Designing an antibody against a Bacteroidia hemerythrin

The starting design is an antibody Fv, made of a heavy and a light variable domain, and its target is a hemerythrin from Bacteroidia. The structures and binding effects described here all come from computation, not experiment.

Target sequence: MSFITWKDSFSVGVPSIDDQHRKLVEMINNLYDEFYKGITDEFLGNLIKELEKYTVYHFSYEEKFMKLYSYNGFKEHKGEHDQFIEQIQGFKTTVSKDNKTAVIDFATFLKNWLLKHIMGTDKKYSKLFSEKELY

Starting design: VH: EVQLVESGGGLVQPGGSLRLSCAASGFTFDDSSMHWVRQAPGKGLEWVARIIPLVDLTRYADSVKGRFTISADTSKNTAYLQMNSLRAEDTAVYYCAKVDLPTQTYRFDVWGQGTLVTVSS VL: DIQMTQSPSSLSASVGDRVTITCRASQDIYSDGKNYLAWYQQKPGKAPKLLIYWASNLQSGVPSRFSGSGSGTDFTLTISSLQPEDFATYYCQQYRRGIRTFGQGTKVEIK

Backbone model:
Amino acid sequence: MSFITWKDSFSVGVPSIDDQHRKLVEMINNLYDEFYKGITDEFLGNLIKELEKYTVYHFSYEEKFMKLYSYNGFKEHKGEHDQFIEQIQGFKTTVSKDNKTAVIDFATFLKNWLLKHIMGTDKKYSKLFSEKELY
Amino acid sequence: EVQLVESGGGLVQPGGSLRLSCAASGFTFDDSSMHWVRQAPGKGLEWVARIIPLVDLTRYADSVKGRFTISADTSKNTAYLQMNSLRAEDTAVYYCAKVDLPTQTYRFDVWGQGTLVTVSS
Amino acid sequence: DIQMTQSPSSLSASVGDRVTITCRASQDIYSDGKNYLAWYQQKPGKAPKLLIYWASNLQSGVPSRFSGSGSGTDFTLTISSLQPEDFATYYCQQYRRGIRTFGQGTKVEIK
Repeated sequence: MSFITWKDSFSVGVPSIDDQHRKLVEMINNLYDEFYKGITDEFLGNLIKELEKYTVYHFSYEEKFMKLYSYNGFKEHKGEHDQFIEQIQGFKTTVSKDNKTAVIDFATFLKNWLLKHIMGTDKKYSKLFSEKELY
Repeated sequence: EVQLVESGGGLVQPGGSLRLSCAASGFTFDDSSMHWVRQAPGKGLEWVARIIPLVDLTRYADSVKGRFTISADTSKNTAYLQMNSLRAEDTAVYYCAKVDLPTQTYRFDVWGQGTLVTVSS
Repeated sequence: DIQMTQSPSSLSASVGDRVTITCRASQDIYSDGKNYLAWYQQKPGKAPKLLIYWASNLQSGVPSRFSGSGSGTDFTLTISSLQPEDFATYYCQQYRRGIRTFGQGTKVEIK
């Protein structure tokens, strides 16, 4: 049983974005699963670094299309993206292989933020993007 | 003046490879989607592939998927079509065409002159 | 994929005739208030030229004798008074959701 199980309700109706959302879910699940298998601080740090890197890529992907198509919600949406990246920095200072509470809190934060974001804020662009040259 | 200029066509044996180029000028390359459309001698038009260079997002027709790779070099305002495992049925004039994405009309507003690819034994 | 079927495959007509070409999509190509249908003209040895987009919008520089109509799955290109320069092959194209599909073409020959 995965920490996050993908549901059809997570789809924003844009295949390329849905694929990226699936990849983020996969990375959060891997962070959670590998922590419980026992890992080094180095490996934990690398997983977090790769997650953050992919998140920045994904946010940049969405933001480029929001700007290209003059999405009215861009400023507010980018604000949520920037805030998430900042919150990740706060968690990075506390997570370690020996601090189970901090790692679980981080994974829970990532899960809750991502699902709220893709089911709420991302869906606001669904109509704009779903019929465009984004497939 | 907006222009698309294809190059790289020629004669190649079945199973061979060829790389086409589409050099673009006169418009903002990152505002576009770049497409390849082919036409076999005496036949109709067939869409082949598309790239959105801004985000490196690609799409392929089923007839070429797995054999052809579309790419772009934004620094050179050029789209490419790498064609591998070529077959006789790939013989065609290959056109590049563009769409200006901000206008949201998604029409091919500019076409190149075409480049001929002949696949024969 | 959405298949596009044109009719007729070819026709011969005289200068001044009204010409009608039809195009049918295998699935609905209407969305967000628009029909995702274009018409192209192609002369021998030349690249295609856009005539109509959004099913009925005339491209800048295209003579007003060209018009497009239809919605959903059934579309029509009309040339109200055929001219000698209209000798060409005409293609419809659907462009909904990023994959482009062309009709097989209609060759118009002028006597």

Residues are numbered sequentially along each chain, not by an antibody convention. The design sits across a helical patch of the target and its C-terminal tail. Heavy I52, L54, V55, L101 and P102 cover the patch formed by target Y61, K64, F65, L68 and Y69. Along the tail, heavy R50 and light R100 form salt bridges with target E133, while heavy L57, heavy R59 and light R97 gather around target Y135. Each mutant is built on the best design so far and compared with it.

Heavy V55, in CDR-H2, rests against target Y61, K64 and F65. Does V55M favour or disfavour binding?

Prediction: It strongly disfavours binding, and valine stays. The mutant cannot be placed on the target with confidence. A short, branched side chain probably fits against these aromatic rings in a way that the longer, more flexible methionine cannot.

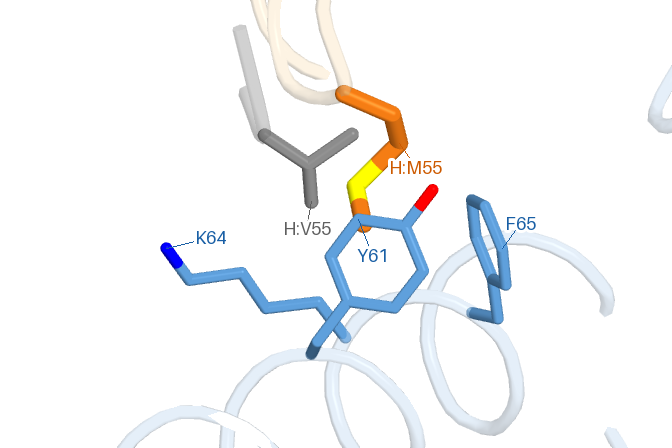
Heavy V55M beside target Y61, K64 and F65, with the old side chain gray, the new one orange and the target's residues blue. Here and below, any dashes link polar atoms that lie close in one sampled model; the text follows the consensus of the predictions, so the two can differ.

Heavy L54 lies against target K64 and L68, and light R97 both contacts and hydrogen-bonds to target Y135. True or false: a mutant with heavy L54I and light R97P would outperform the best design so far.

Prediction: False, it would fall far short, and it is dropped. No reliable binding mode emerges. Proline gives up arginine's hydrogen bonding and constrains the backbone, while isoleucine moves a branch closer to the main chain. Either could be responsible.

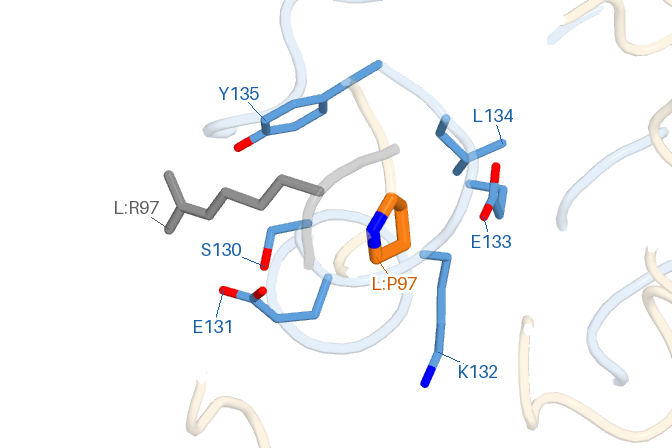
Light R97P overlaid on the earlier design, with target residues S130 to Y135.

Light Y36 only grazes target E131, and light G98 only grazes target E133. Would swapping in light Y36F and G98S improve our hit?

Prediction: No, it is a setback, and neither substitution is kept. The mutant's placement is uncertain, and such faint original contacts do little to explain the loss.

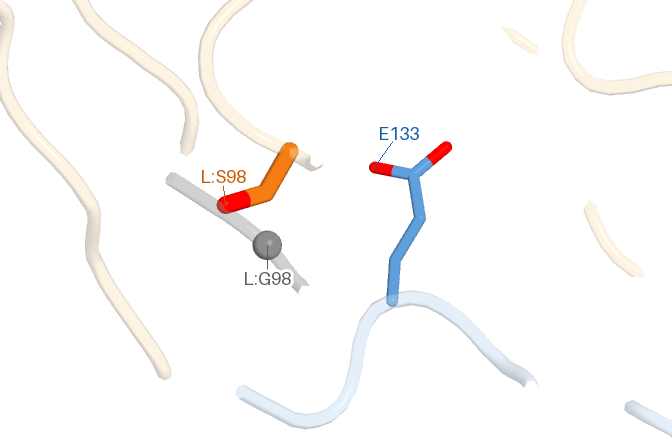
Light G98S beside target E133.

Light Y95, in CDR-L3, has no consistent contact with the target. Does the Y95R mutant gain or lose affinity?

Prediction: It gains affinity and becomes the best design so far. Light R95 forms a salt bridge with target E133 and hydrogen-bonds to the backbone of target E131 and K132. Light D32 also picks up a salt bridge with target K132. Arginine likely suits this spot because its long, positive side chain can reach both the acidic groups and the backbone carbonyls of the tail.

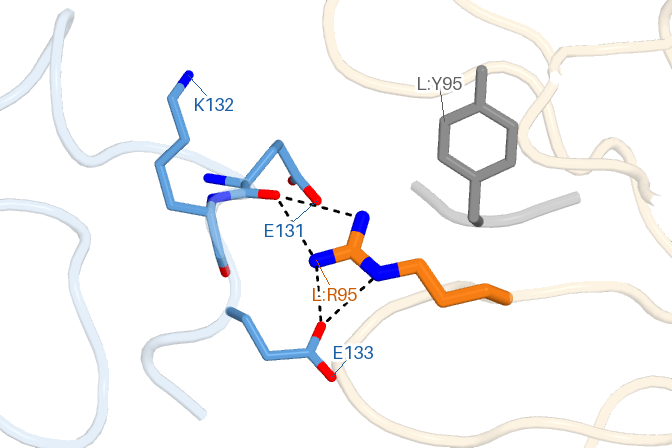
Light Y95R with target E131, K132 and E133.

In CDR-H3, heavy Y106 now lies against target K132 and E133, while heavy R107 makes no lasting contact. Does a mutant with heavy Y106F and R107F lose affinity?

Prediction: No, it gains affinity, and both substitutions are carried forward. Heavy F106 touches target Y69 as well as K132 and E133, while heavy F107 stays off the target. Light Y36 settles against target E131, and the backbone of light R97 hydrogen-bonds to that residue. In exchange, heavy Q104 loses its hydrogen bond to target K132, and light D32 loses its contacts with target E131 and K132. A ring without a hydroxyl may sit better here, but the gain cannot be assigned to either substitution alone.

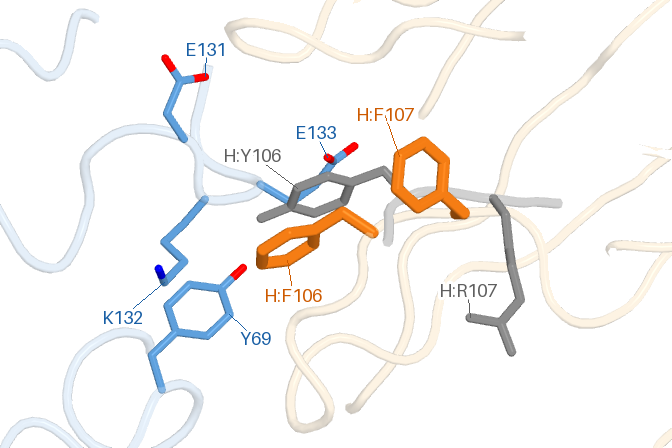
Heavy Y106F and R107F with target Y69, E131, K132 and E133.

Heavy Q104 leans on target Y69 and K132, and heavy T105 has no regular partner on the target. Do heavy Q104M and T105R together favour or disfavour binding?

Prediction: They favour binding, and both join the best design so far. Heavy M104 keeps the same neighbours, heavy R105 finds no stable contact, and light D32 gains a hydrogen bond to target S130. With glutamine's hydrogen bond already gone, methionine may better match the tyrosine ring and the lysine's hydrocarbon stem. An indirect effect of heavy R105 is also possible.

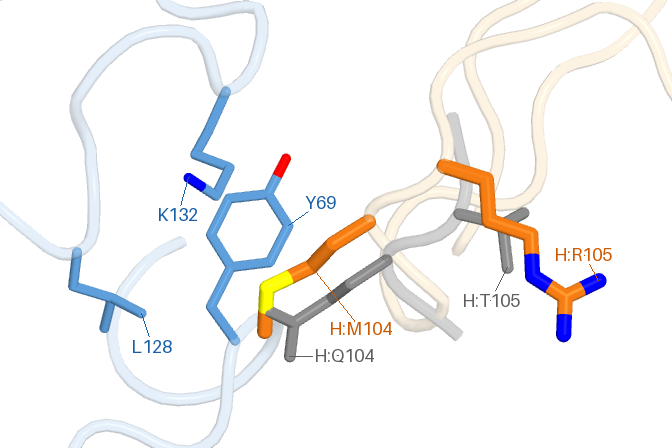
Heavy Q104M and T105R with target Y69, L128 and K132.

Heavy L101 nestles against target L68, Y69 and E133. True or false: the L101A mutant would outperform the best design so far.

Prediction: False, it would underperform badly, so leucine stays. The antibody is modelled in a different position, where heavy A101 merely brushes target Q89 and G90. This suggests that leucine's hydrophobic bulk anchors CDR-H3 between the helical patch and the tail.

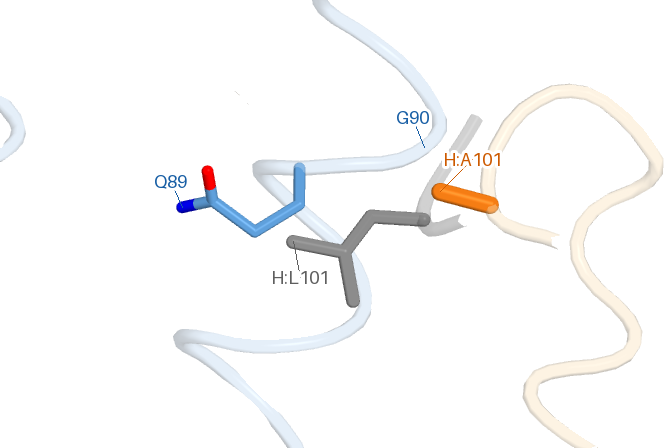
Heavy L101A, old and new binders superimposed, near target Q89 and G90.

Heavy L57 covers target L134 and Y135, and light D32 hydrogen-bonds to target S130. Would adopting heavy L57T and light D32S improve our hit?

Prediction: No, it is a large setback, and the pair is discarded. The mutant has no dependable placement. Threonine is shorter and more polar than leucine and may cover the hydrophobic end of the tail poorly, though this mutant alone cannot separate the two substitutions.

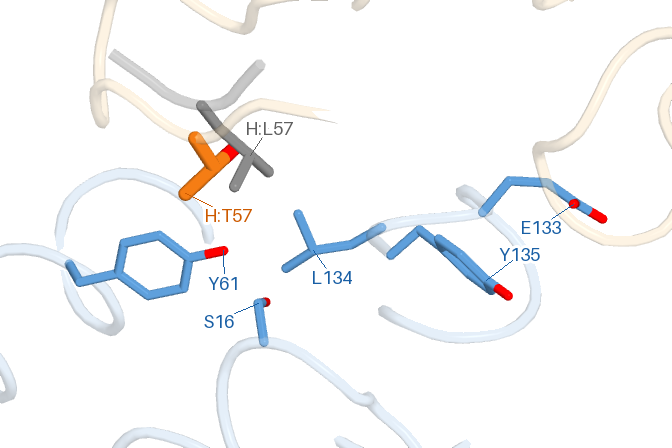
Heavy L57T with target S16, Y61, E133, L134 and Y135.

Light G98 now just brushes target Y135. With G98S as its only substitution, does the mutant gain or lose affinity?

Prediction: It loses a great deal of affinity, and glycine stays. How the mutant would sit is unclear. Since glycine offers so little contact, its value may lie in allowing a backbone shape or close approach that a side chain hinders.

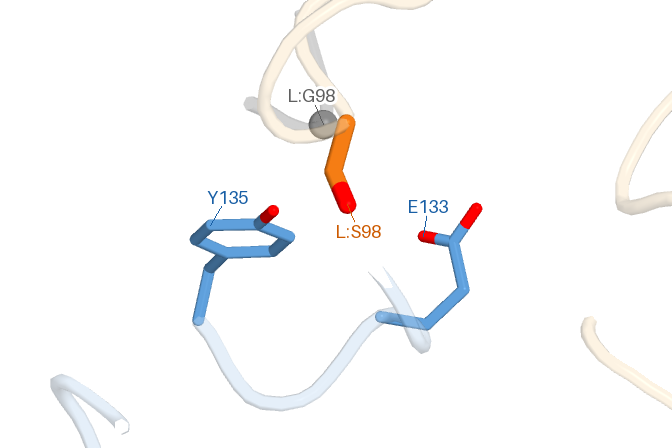
Light G98S overlaid on the earlier design, with target E133 and Y135.

Light N57, in CDR-L2, has no persistent target contact, and light G98 sits at the edge of target Y135. Does a mutant with light N57S and G98D lose affinity?

Prediction: Yes, much affinity is lost, and neither substitution is kept. The antibody adopts another position, with light S57 still out of contact. Light D98 lands against target G79 and D82, unfavourably close to the negative charges of target D82 and E86. Losing the glycine is the likelier cause, given the result for G98S alone.

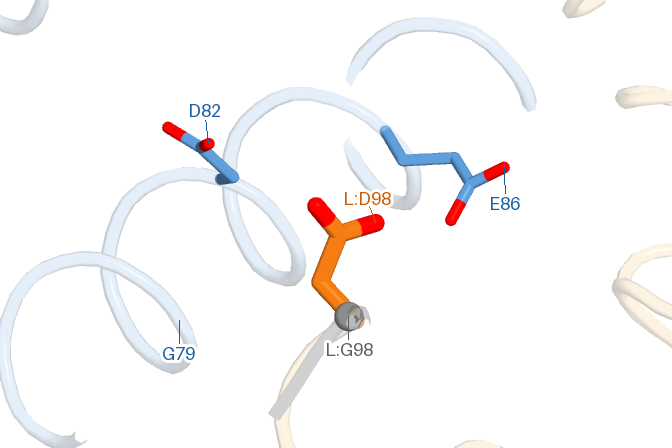
Light G98D, old and new binders superimposed, with target G79, D82 and E86.

Heavy R59 lies against target Y135, and light R96 now forms a salt bridge with target E131. Do heavy R59K and light R96K together favour or disfavour binding?

Prediction: They strongly disfavour binding, so both arginines stay. The antibody shifts, heavy K59 pairs with target D82, and light K96 holds no contact. Heavy R50 loses its salt bridge with target E133, heavy V55 leaves target K64, and heavy F106 leaves target Y69. Charge is unchanged, so arginine's reach or flat, hydrogen-bonding head probably matters at one or both positions.

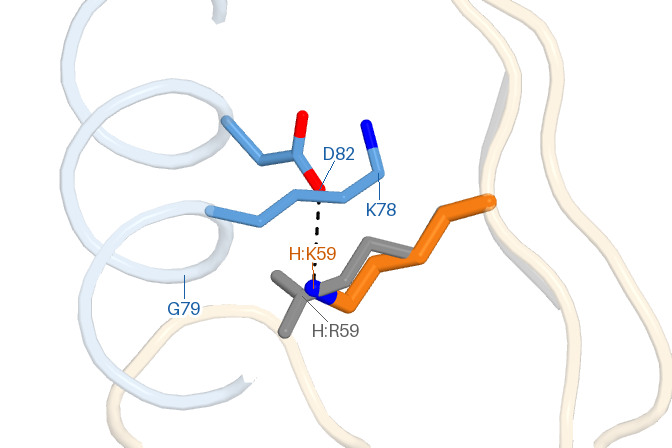
Heavy R59K, old and new binders superimposed, with target K78, G79 and D82.

Heavy F106 sits against target Y69, K132 and E133, while light G98 skims target Y135. True or false: a mutant with heavy F106S and light G98A would outperform the best design so far.

Prediction: False, it would do far worse, and it is set aside. No convincing binding mode is found. Serine cannot fill the ring's space, and alanine replaces a glycine that already appears sensitive, so either substitution might be enough.

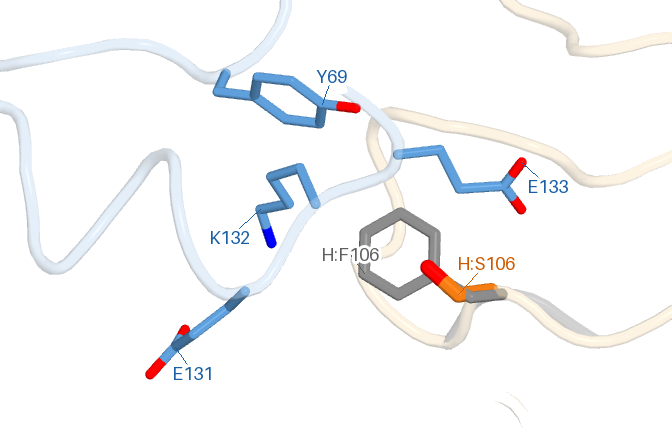
Heavy F106S with target Y69, E131, K132 and E133.

Light D32 hydrogen-bonds to target S130. Would swapping in D32S by itself improve our hit?

Prediction: No, it is a lateral change, and aspartate is retained. Light S32 only glances off target S130, so the hydrogen bond seems dispensable. This also points to heavy L57T as the likelier source of the loss when those two substitutions were combined.

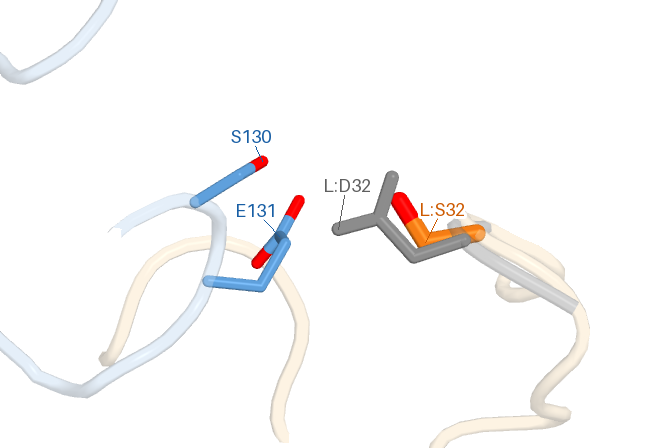
Light D32S with target S130 and E131.

Heavy D31, in CDR-H1, rests on target L68. Does the D31I mutant gain or lose affinity?

Prediction: It loses affinity by a wide margin, so aspartate stays. Heavy I31 still meets target L68, but heavy V55 loses target K64, heavy L101 loses target Y69, and light D32 loses its hydrogen bond to target S130. Isoleucine looks a natural partner for leucine, yet it may disturb how the neighbouring loops sit.

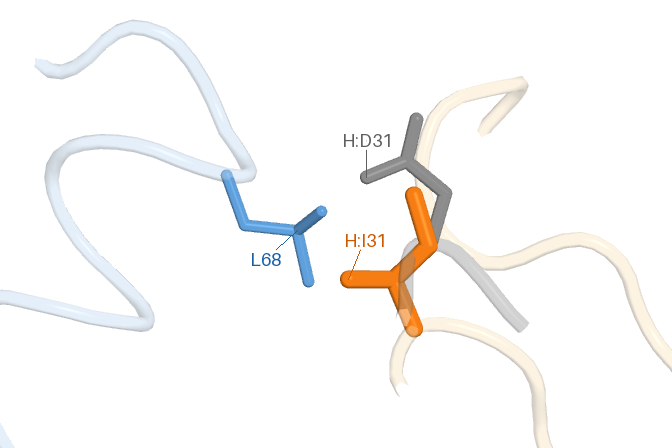
Heavy D31I beside target L68.

Light Y36 now lies against target E131, and light G98 still skims target Y135. On this background, does the mutant with light Y36F and G98S lose affinity?

Prediction: Yes, the loss is large, and the pair is not kept. Light F36 still touches target E131, and light S98 hydrogen-bonds to target E133 and the backbone of target K132. However, heavy R50 loses its hydrogen bond to the backbone of target E133, heavy L57 loses target Y135, and heavy L101 loses target Y69. Serine's new bonds may come at the expense of the wider fit.

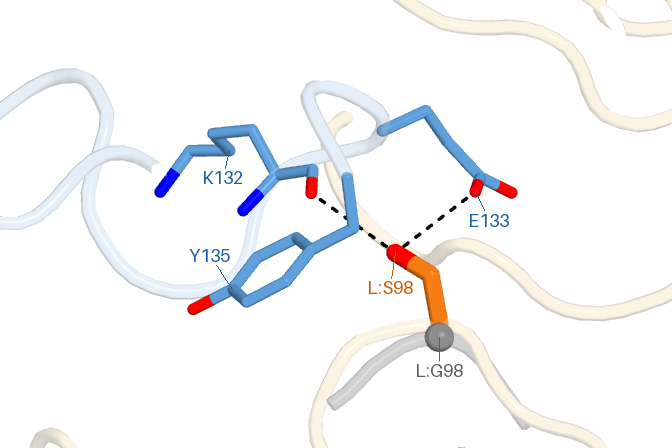
Light G98S with target K132, E133 and Y135.

The best design overall carries light Y95R with heavy Q104M, T105R, Y106F and R107F. It is predicted to bind far better than the starting design, although confidence in its modelled interface is only moderate.

Final design: VH: EVQLVESGGGLVQPGGSLRLSCAASGFTFDDSSMHWVRQAPGKGLEWVARIIPLVDLTRYADSVKGRFTISADTSKNTAYLQMNSLRAEDTAVYYCAKVDLPTMRFFFDVWGQGTLVTVSS VL: DIQMTQSPSSLSASVGDRVTITCRASQDIYSDGKNYLAWYQQKPGKAPKLLIYWASNLQSGVPSRFSGSGSGTDFTLTISSLQPEDFATYYCQQRRRGIRTFGQGTKVEIK

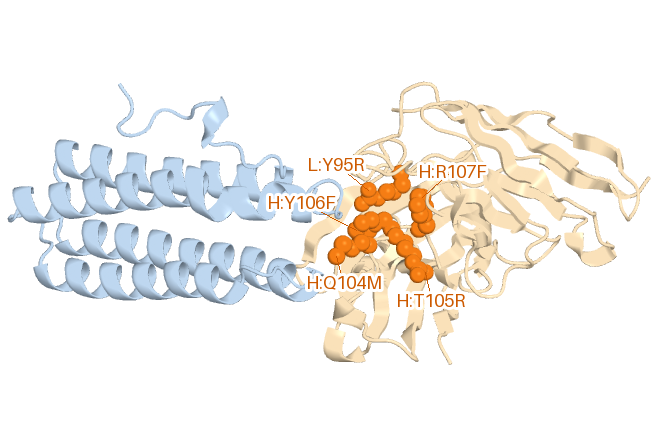
The final complex, with the target pale blue, the binder pale orange and side chains that differ from the start shown as orange spheres.

For this target, the predictions favour close-fitting hydrophobic side chains over the helical patch: a compact valine at heavy 55 against target Y61 and F65, and a full-sized leucine at heavy 101 against target L68 and Y69. Methionine at heavy 104 and phenylalanine at heavy 106 appear to suit target Y69 and K132, though each arrived with another substitution. Leucine at heavy 57 probably serves best over target L134 and Y135.

Along the tail, the predictions favour arginines. Light R95 has the clearest support, joining light R96, light R100 and heavy R50 around target E131 and E133, while heavy R59 and light R97 flank target Y135. Light 32 tolerates serine. The changes they argue against are lengthening heavy V55, shrinking heavy L101, putting isoleucine at heavy 31, exchanging heavy R59 and light R96 together for lysine, and replacing light G98, where every mutant tried fares worse.